# Side-chain changes in a minibinder for a glutathione S-transferase family protein

The target is a glutathione S-transferase family protein from Gammaproteobacteria.

Target sequence: MKIYGSLTSPYVRRLRILLASTPYDFENTNIFGSDREKLKSVNPTLKIPMFEDTDNTNLPLLLDSNLAFEYVQEVLDLAPLNWQEKNDLALINSCNDSLVNMMILKRSAVDTSEDKLYFNIQRERSEATFSYFDSKLGEGGLTEWNYVTISLLVLIEWAGFRNLYDFSKQKNILEFIERNQSQLGVSETSPVE

Starting minibinder sequence: GPDIEAMDAQQLYNYVIDVEENNPDGLSVVYFTQTNKGDTIIRTVIFKDEDGEETEYVLEFER

In silico complex, binder last:
């Protein structure tokens, strides 16, 4: 199995952690730099990750992290997510997309601090999402190590690394991050030193 | 610049990120790959300097 992506992308890191107990290859791909021109011919989304299984010649290059997750779940016979877990993953994905969009806008020299409808919705979604997970963690939820908790840890660490959210008052989130540092692949893929 | 061949696995990983984010030594990353083989990780990196000279490092680490 091979993952194409950046060293700091949260959607890429989810897959690297999911595959941590399996042999896999990773190739660094910088979509904000020199590699974007190379991607135009093979991936019209211009997004990472991309995923392939070199042992399965019938599998096309997968252009979406959720498709890569579905494939890995099938091949490795991973336990399916229940409907609540699917909802939780959808919340994580929606928040992750909002913060990626805000980061790209900042890199495009847009002032995202302005009182604009779009920016307000992204900030409100992020606050509501992290408050939901902090409360759920405080009630003893999210105890299994699976793609939901992998995705949550990865989102939080990336958002902190990019200065996109201040977790200093999210006590249960900080505890969740601390207790999962020993999970296979977490430290090896961390964007921070 | 730093002695890349003397780095451990995490030092190399963090240095490659720092080169991409901050360009601290006038280097750019041409290519980075990782292969996980059970208890070992093989990392290949190609750096390019300000003169366009490319240097390849193939380093093996224990997980």
């Amino acid at each position: 199995m091979k993952i194409y992506g950046s060293l700091t992308s949260p959607y890429v890191r989810r897959l690297r952690i999911l595959l941590a107990s399996t042999p896999y290859d990773f190739e660094n791909t910088n979509i904000f730099g020199s590699d974007r021109e190379k991607l135009k011919s093979v991936n019209p989304t211009l997004k990472i990750p991309m995923f392939e299984d070199t042992d399965n010649t019938n599998l096309p290059l997968l252009l979406d992290s959720n498709l890569a997750f579905e494939y890995v779940q099938e091949v490795l016979d991973l336990a399916p997510l229940n409907w609540q877990e699917k909802n939780d993953l959808a919340l994580i994905n929606s928040c992750n997309d909002s913060l990626v969009n805000m980061m790209i806008l900042k890199r495009s020299a847009v002032d995202t601090s302005e009182d604009k409808l779009y920016f307000n919705i992204q900030r409100e979604r992020s606050e509501a999402t992290f408050s939901y997970f902090d409360s759920k963690l405080g009630e003893g939820g999210l105890t299994e190590w699976n793609y939901v908790t992998i995705s949550l840890l990865v989102l939080i660490e990336w958002a902190g690394f990019r200065n996109l959210y201040d977790f200093s008052k999210q006590k249960n989130i900080l505890e969740f991050i601390e207790r999962n540092q020993s999970q296979l692949g977490v430290s090896e893929t961390s964007p921070v030193e | 610049g730093p002695d890349i061949e003397a780095m451990d696995a995490q030092q190399l990983y963090n240095y490659v990120i720092d080169v991409e984010e901050n360009n601290p030594d006038g280097l750019s990353v041409v290519y980075f790959t990782q292969t996980n083989k059970g208890d070992t990780i093989i990392r290949t990196v190609i750096f390019k300097d300000e003169d366009g000279e490319e240097t390849e490092y193939v380093l093996e680490f224990e997980r």

Every structure and outcome here is a computed prediction, and nothing has been measured in a lab.

1. Q34Y, made in the starting design, is predicted to weaken binding. Q34 sits in the binder's first strand, where it rests against target F26 and shares a backbone hydrogen bond with it. The tyrosine mutant cannot be placed reliably on the target, so its contacts are unknown. The ring may be too bulky for this site. The starting design remains the running best.

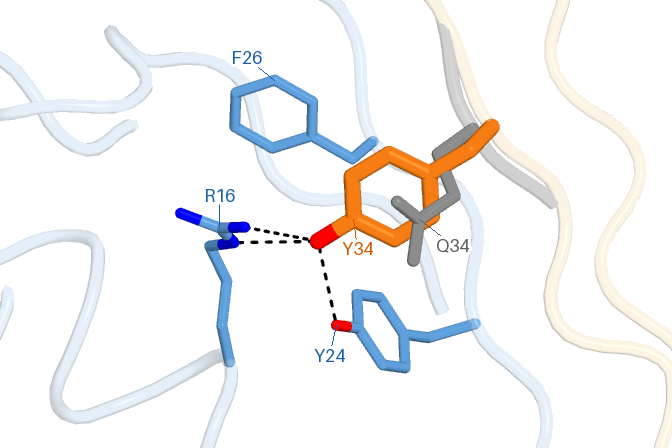
Q34Y near target R16, Y24 and F26, with the old side chain in gray, the new one in orange and target residues in blue. Dashes in these pictures mark polar contacts in a single prediction; some don't hold up in repeat predictions, and the text doesn't count them.

2. With Q10H+F32H+I41K, computed binding drops sharply. Binder Q10 and I41 only graze the target, whereas F32, in the first strand, lies against target L7, F26 and N28 and pairs with the N28 backbone. The mutant has no dependable bound structure. Putting a polar histidine in that largely hydrophobic site is a plausible cause, but the three changes cannot be separated here.

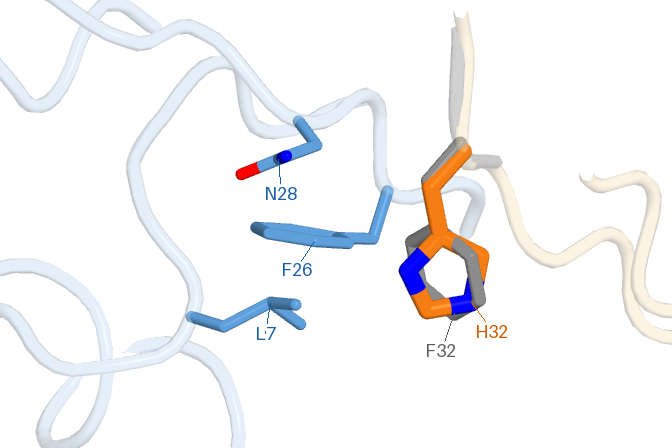
F32H beside target L7, F26 and N28, with the mutant laid onto the earlier design's pose.

3. F32I scores below the running best. Isoleucine keeps the position hydrophobic, yet the calculation finds no convincing way to dock the mutant. Hydrophobicity alone thus seems insufficient: a short, branched side chain probably cannot cover target L7, F26 and N28 as the flat phenyl ring does.

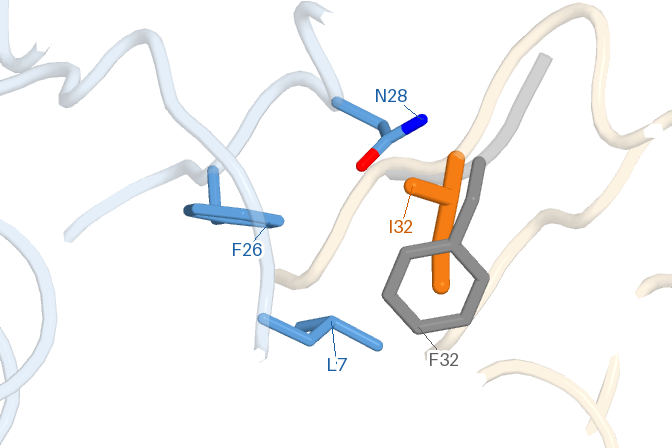
F32I with target L7, F26 and N28.

4. E20V leaves computed binding about the same and is not kept. In the binder's helix, E20 hydrogen-bonds to target N28, while valine only brushes target L7. Nearby, binder E21 gains contact with target F161, and binder V16 loses contact with L7. Either the exchanges balance or the glutamate's hydrogen bond is worth little, as is common where water can compete.

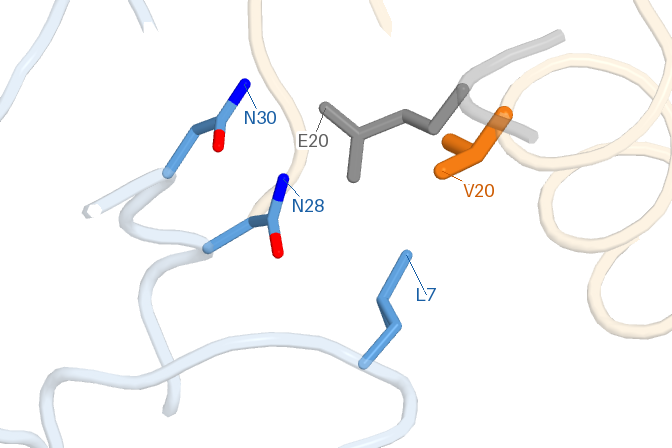
E20V near target L7, N28 and N30.

5. R43T is predicted to strengthen binding greatly. R43, in the binder's second strand, holds a positive charge close to another on target R16. Threonine makes no lasting target contact, so the benefit most likely comes from removing repulsion. Binder Q34 now hydrogen-bonds to R16, and binder N36 to the backbone of target A20, although binder Y13 loses its packing against R16 and its bond to the target T189 backbone. This mutant becomes the running best.

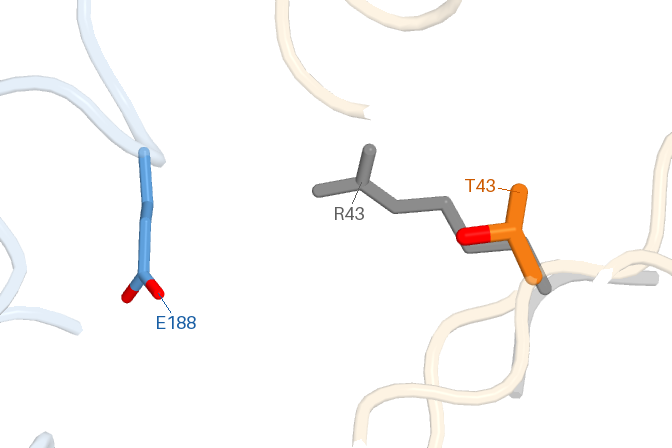
R43T shown with target E188.

6. The calculation disfavors R63Y. At the binder's C-terminus, R63 forms a salt bridge with target E188 and a hydrogen bond to the backbone of target A20. Uncharged tyrosine keeps neither. The first strand also appears to loosen: binder T35 loses its bond to target D25, and binder N36 gives up its A20 bond and its backbone pairing with target Y24, gaining only a different bond to the Y24 backbone.

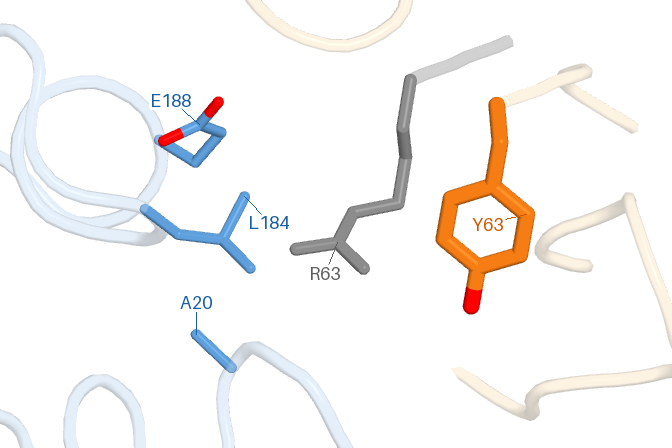
R63Y beside target A20, L184 and E188.

7. E20R+T35S+R63V scores far below the running best. Binder R20 hydrogen-bonds to target S6 and T8 instead of N28, and binder S35 preserves the bond to target D25. Valine at 63 loses the links to target A20 and E188, and binder N36 again lets go of A20. The resemblance to mutant 6 suggests that losing R63 contributes, though the other changes may add to the cost.

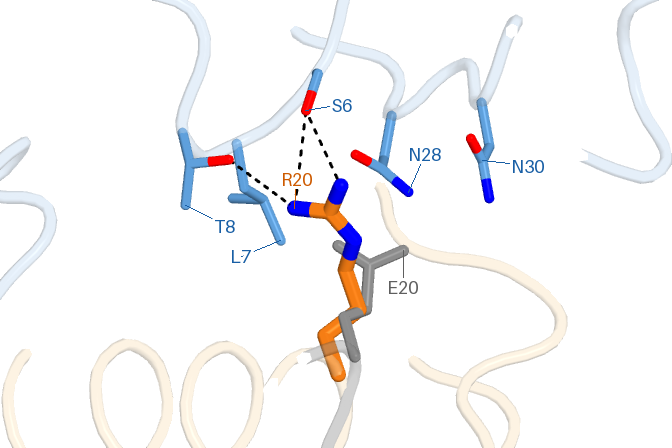
E20R among target S6, L7, T8, N28 and N30.

8. Y13Q scores about level with the running best and is not carried forward. From the helix, Y13 lies against target L7 and T189 and hydrogen-bonds to R16 and the L7 backbone. Glutamine retains the L7 packing and the R16 bond, and reaches the backbone of target E188 and S190. An aromatic ring appears dispensable here if the replacement offers suitable hydrogen bonds.

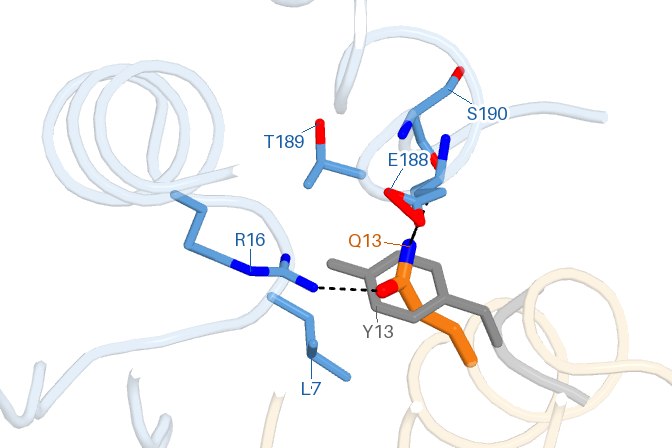
Y13Q with target L7, R16, E188, T189 and S190.

9. F32L sends computed binding steeply down. Leucine still touches target L7 and N28 and keeps the backbone pairing, but it no longer reaches target F26. Together with F32I, this suggests that the site needs the size and shape of phenylalanine, probably for contact between the two aromatic rings.

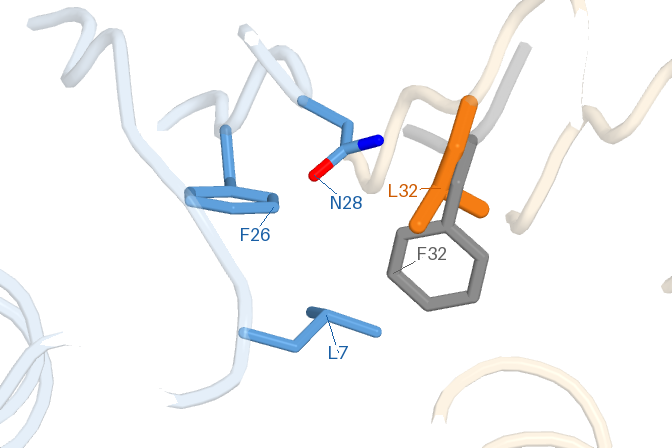
F32L against target L7, F26 and N28.

10. V16L+V29N+Q34W is strongly disfavored by the calculation. Binder W34 spreads over target Y24, F26 and E188 but gives up the hydrogen bond to target R16. Binder L16 hardly meets target L7, and N29 loses the valine's faint contact with target N28. The whole binder shifts, breaking the bonds from its Y13 to the L7 backbone and from its E20 to N28. Added bulk may be displacing it, though no single change can be blamed.

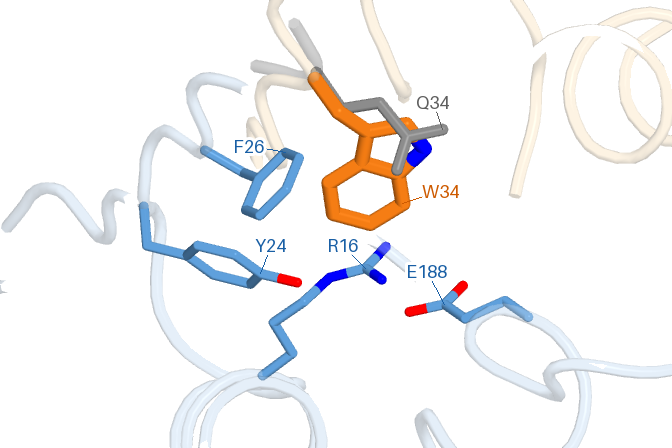
Q34W among target R16, Y24, F26 and E188.

11. I17Q is predicted to weaken binding substantially. The helix residue I17 nestles against target L7, T8 and P191. Glutamine keeps L7 but otherwise turns to target V192 and the backbone of S190. Binder V16 also loses contact with L7, and binder E21 loses a salt bridge with target R107. The glutamine's new hydrogen bonds apparently cannot repay the loss of a good nonpolar fit.

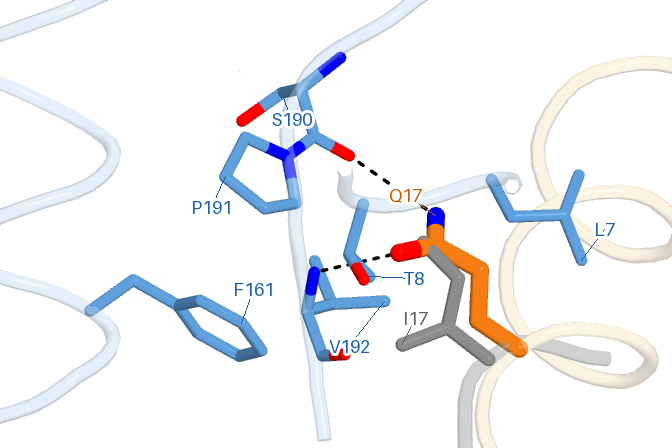
I17Q with target L7, T8, F161, S190, P191 and V192.

12. For Y13Q+N14A+I46T, computed binding is essentially unchanged. Binder Q13 again holds target L7 and R16, A14 lies against target V192 and E193, and position 46 in the second strand has no persistent contact before or after. Binder Q10 picks up contacts with target S187, V192 and E193, but these bring no net gain, and the running best stays as it is.

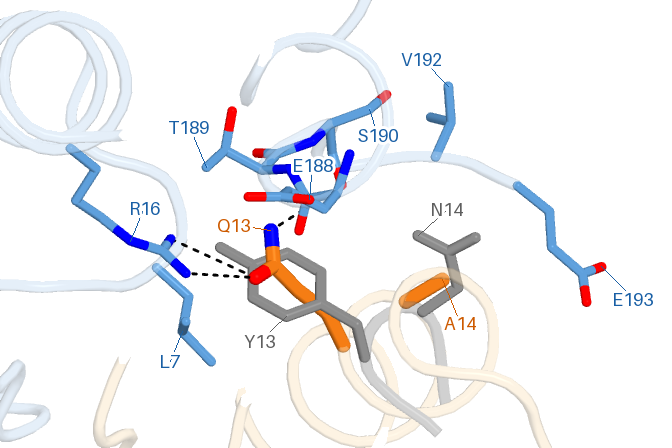
Y13Q+N14A near target L7, R16, E188, T189, S190, V192 and E193.

13. Computed binding goes down with T35K. In the first strand, T35 hydrogen-bonds to target D25. Lysine might seem a natural partner for aspartate, yet it only rests against D25 without forming a salt bridge. Its neighbor N36 gains contact with target P23 but loses its hold on target Y24 and A20. A short side chain that favors strands probably supports this pairing better.

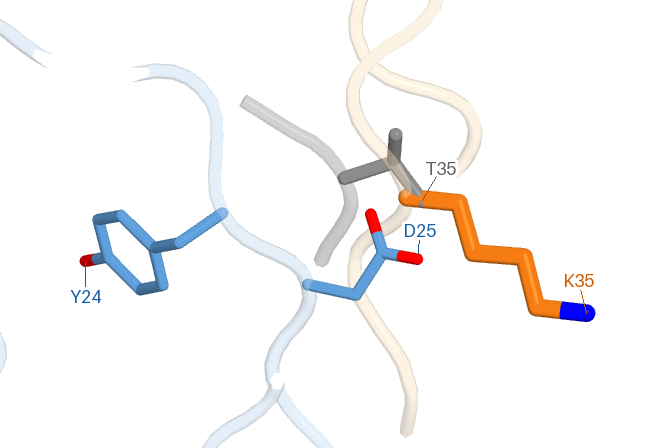
T35K beside target Y24 and D25.

14. Y13I scores far below the running best. Isoleucine still meets target L7, but loses the contact with T189 and the hydrogen bonds to R16 and the L7 backbone. Binder Q34 also loses its bond to R16, and binder T35 its bond to target D25. Since glutamine is tolerated here, the likely requirement is a side chain long and polar enough to bond with R16.

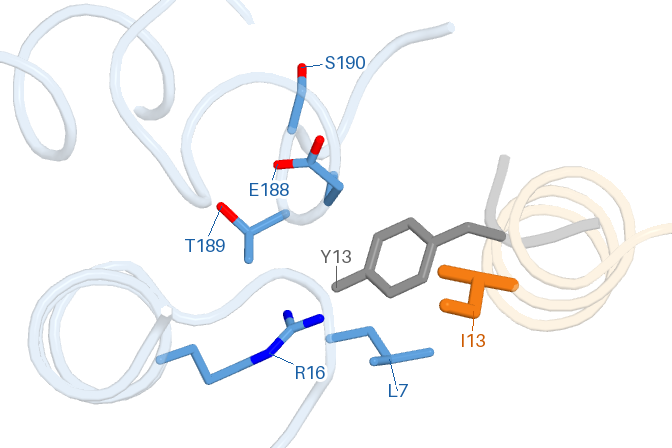
Y13I with target L7, R16, E188, T189 and S190.

15. V16F brings a large fall in computed binding. Binder V16 sits in the helix against target L7, and the mutant yields no trustworthy complex. That contact disappears without penalty in mutant 4, so crowding by the much larger ring is a likelier explanation than loss of the valine's packing.

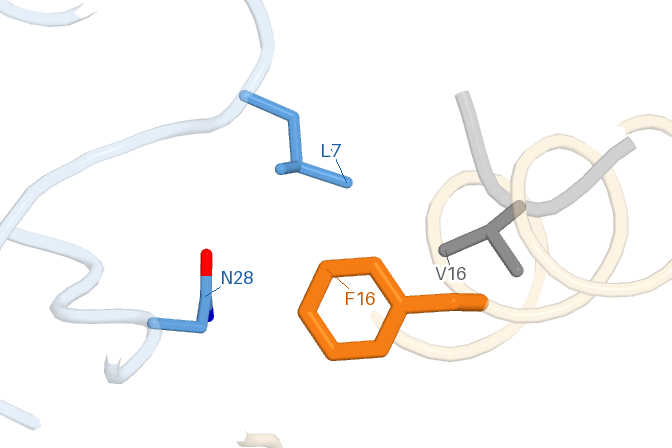
V16F near target L7 and N28.

16. The calculation heavily disfavors I17A. Alanine removes most of the side chain that meets target L7, T8 and P191, and the binder's placement becomes uncertain. Read alongside I17Q, this suggests that position 17 needs both bulk and hydrophobic character.

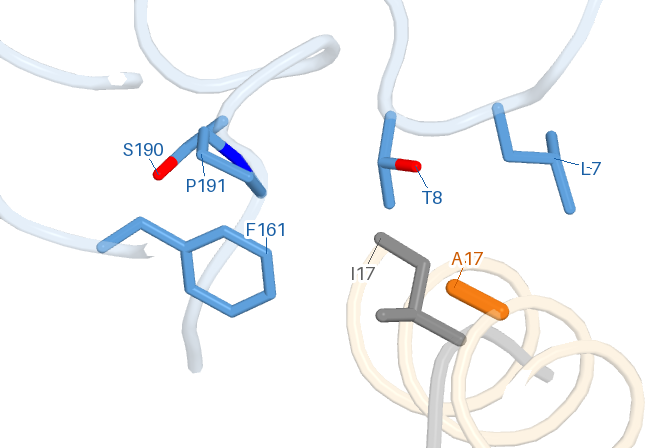
I17A among target L7, T8, F161, S190 and P191.

17. N14A is predicted to strengthen binding. Both asparagine and alanine touch target E193, and the new contacts arise elsewhere: binder Q10, Y13 and I41 settle against target E193, S190 and E188, respectively. Alanine is small and favors helices, so it may steady the helix or let it sit closer. Why the same change brings no gain within mutant 12 is not clear from the contacts. N14A joins R43T in the running best.

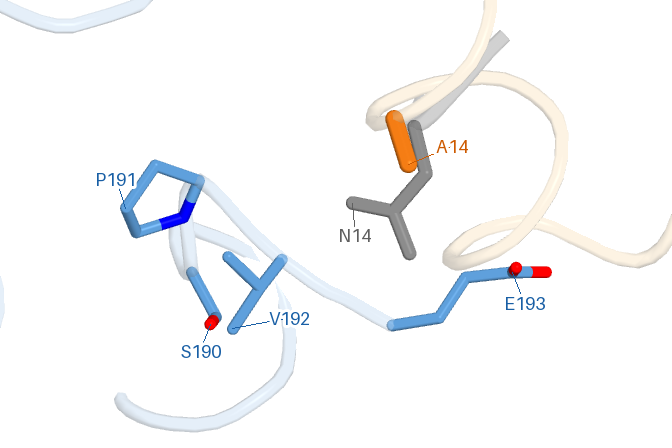
N14A beside target S190, P191, V192 and E193.

18. Q10R+E20Y+G38V scores above the running best. Binder R10 trades contacts with target V192 and E193 for hydrogen bonds to the backbone of S187 and S190. Binder Y20 bonds to target S6 and lies across L7, N28 and N30, while V38 brings a binder loop into contact with target T22 and P23. Binder E21 gains contacts with target T8 and F161, though binder Y13, V16 and I17 each lose some packing. The broader footprint may explain the gain, but no change is tested alone. All three are kept.

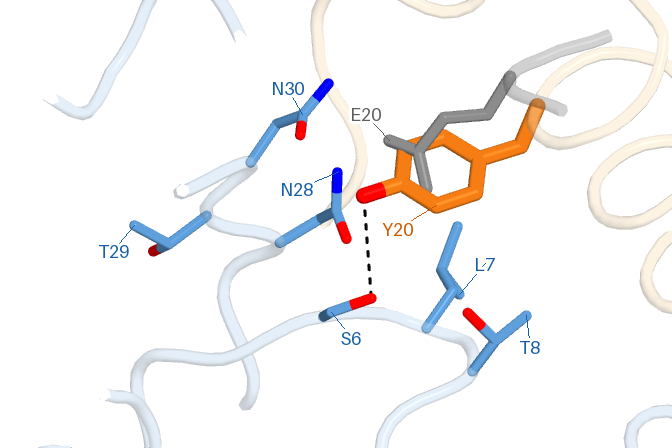
E20Y with target S6, L7, T8, N28, T29 and N30.

The best design overall is mutant 18, which carries Q10R+N14A+E20Y+G38V+R43T. It scores far above the starting design, and its interface is predicted with confidence.

Final sequence: GPDIEAMDARQLYAYVIDVYENNPDGLSVVYFTQTNKVDTIITTVIFKDEDGEETEYVLEFER

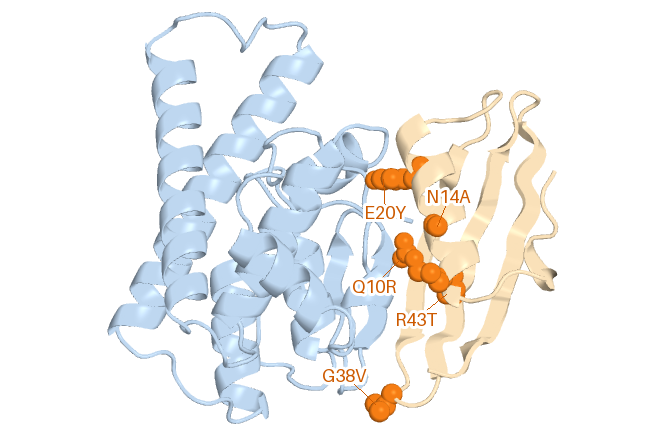
The final complex, with the target in pale blue, the binder in pale orange and side chains that differ from the start as orange spheres.

The predictions favor a binder that pairs one strand with the target's Y24 to N28 strand and lays a helix over target L7. Hydrophobic fit matters greatly at two binder positions: phenylalanine at 32, reaching target L7 and F26, and isoleucine at 17, against target L7 and T8. Smaller or more polar replacements are disfavored at both.

Around these, the calculation prefers specific polar partners. Binder position 13 suits tyrosine or glutamine, either of which bonds to target R16. Binder Q34, T35 and N36 support the strand pairing, and arginine at 63 links target A20 and E188. Alanine is favored at binder position 14, and neutral threonine at 43. Binder R10, Y20 and V38 are favored as a set, with their separate contributions unknown.

The predictions argue against a positive charge close to target R16, large rings at binder positions 16 and 34, lysine at 35, and a purely hydrophobic side chain at 13. They tend to reward added contact when the strand pairing, the hydrophobic anchors and the hydrogen bonds to target R16 stay in place.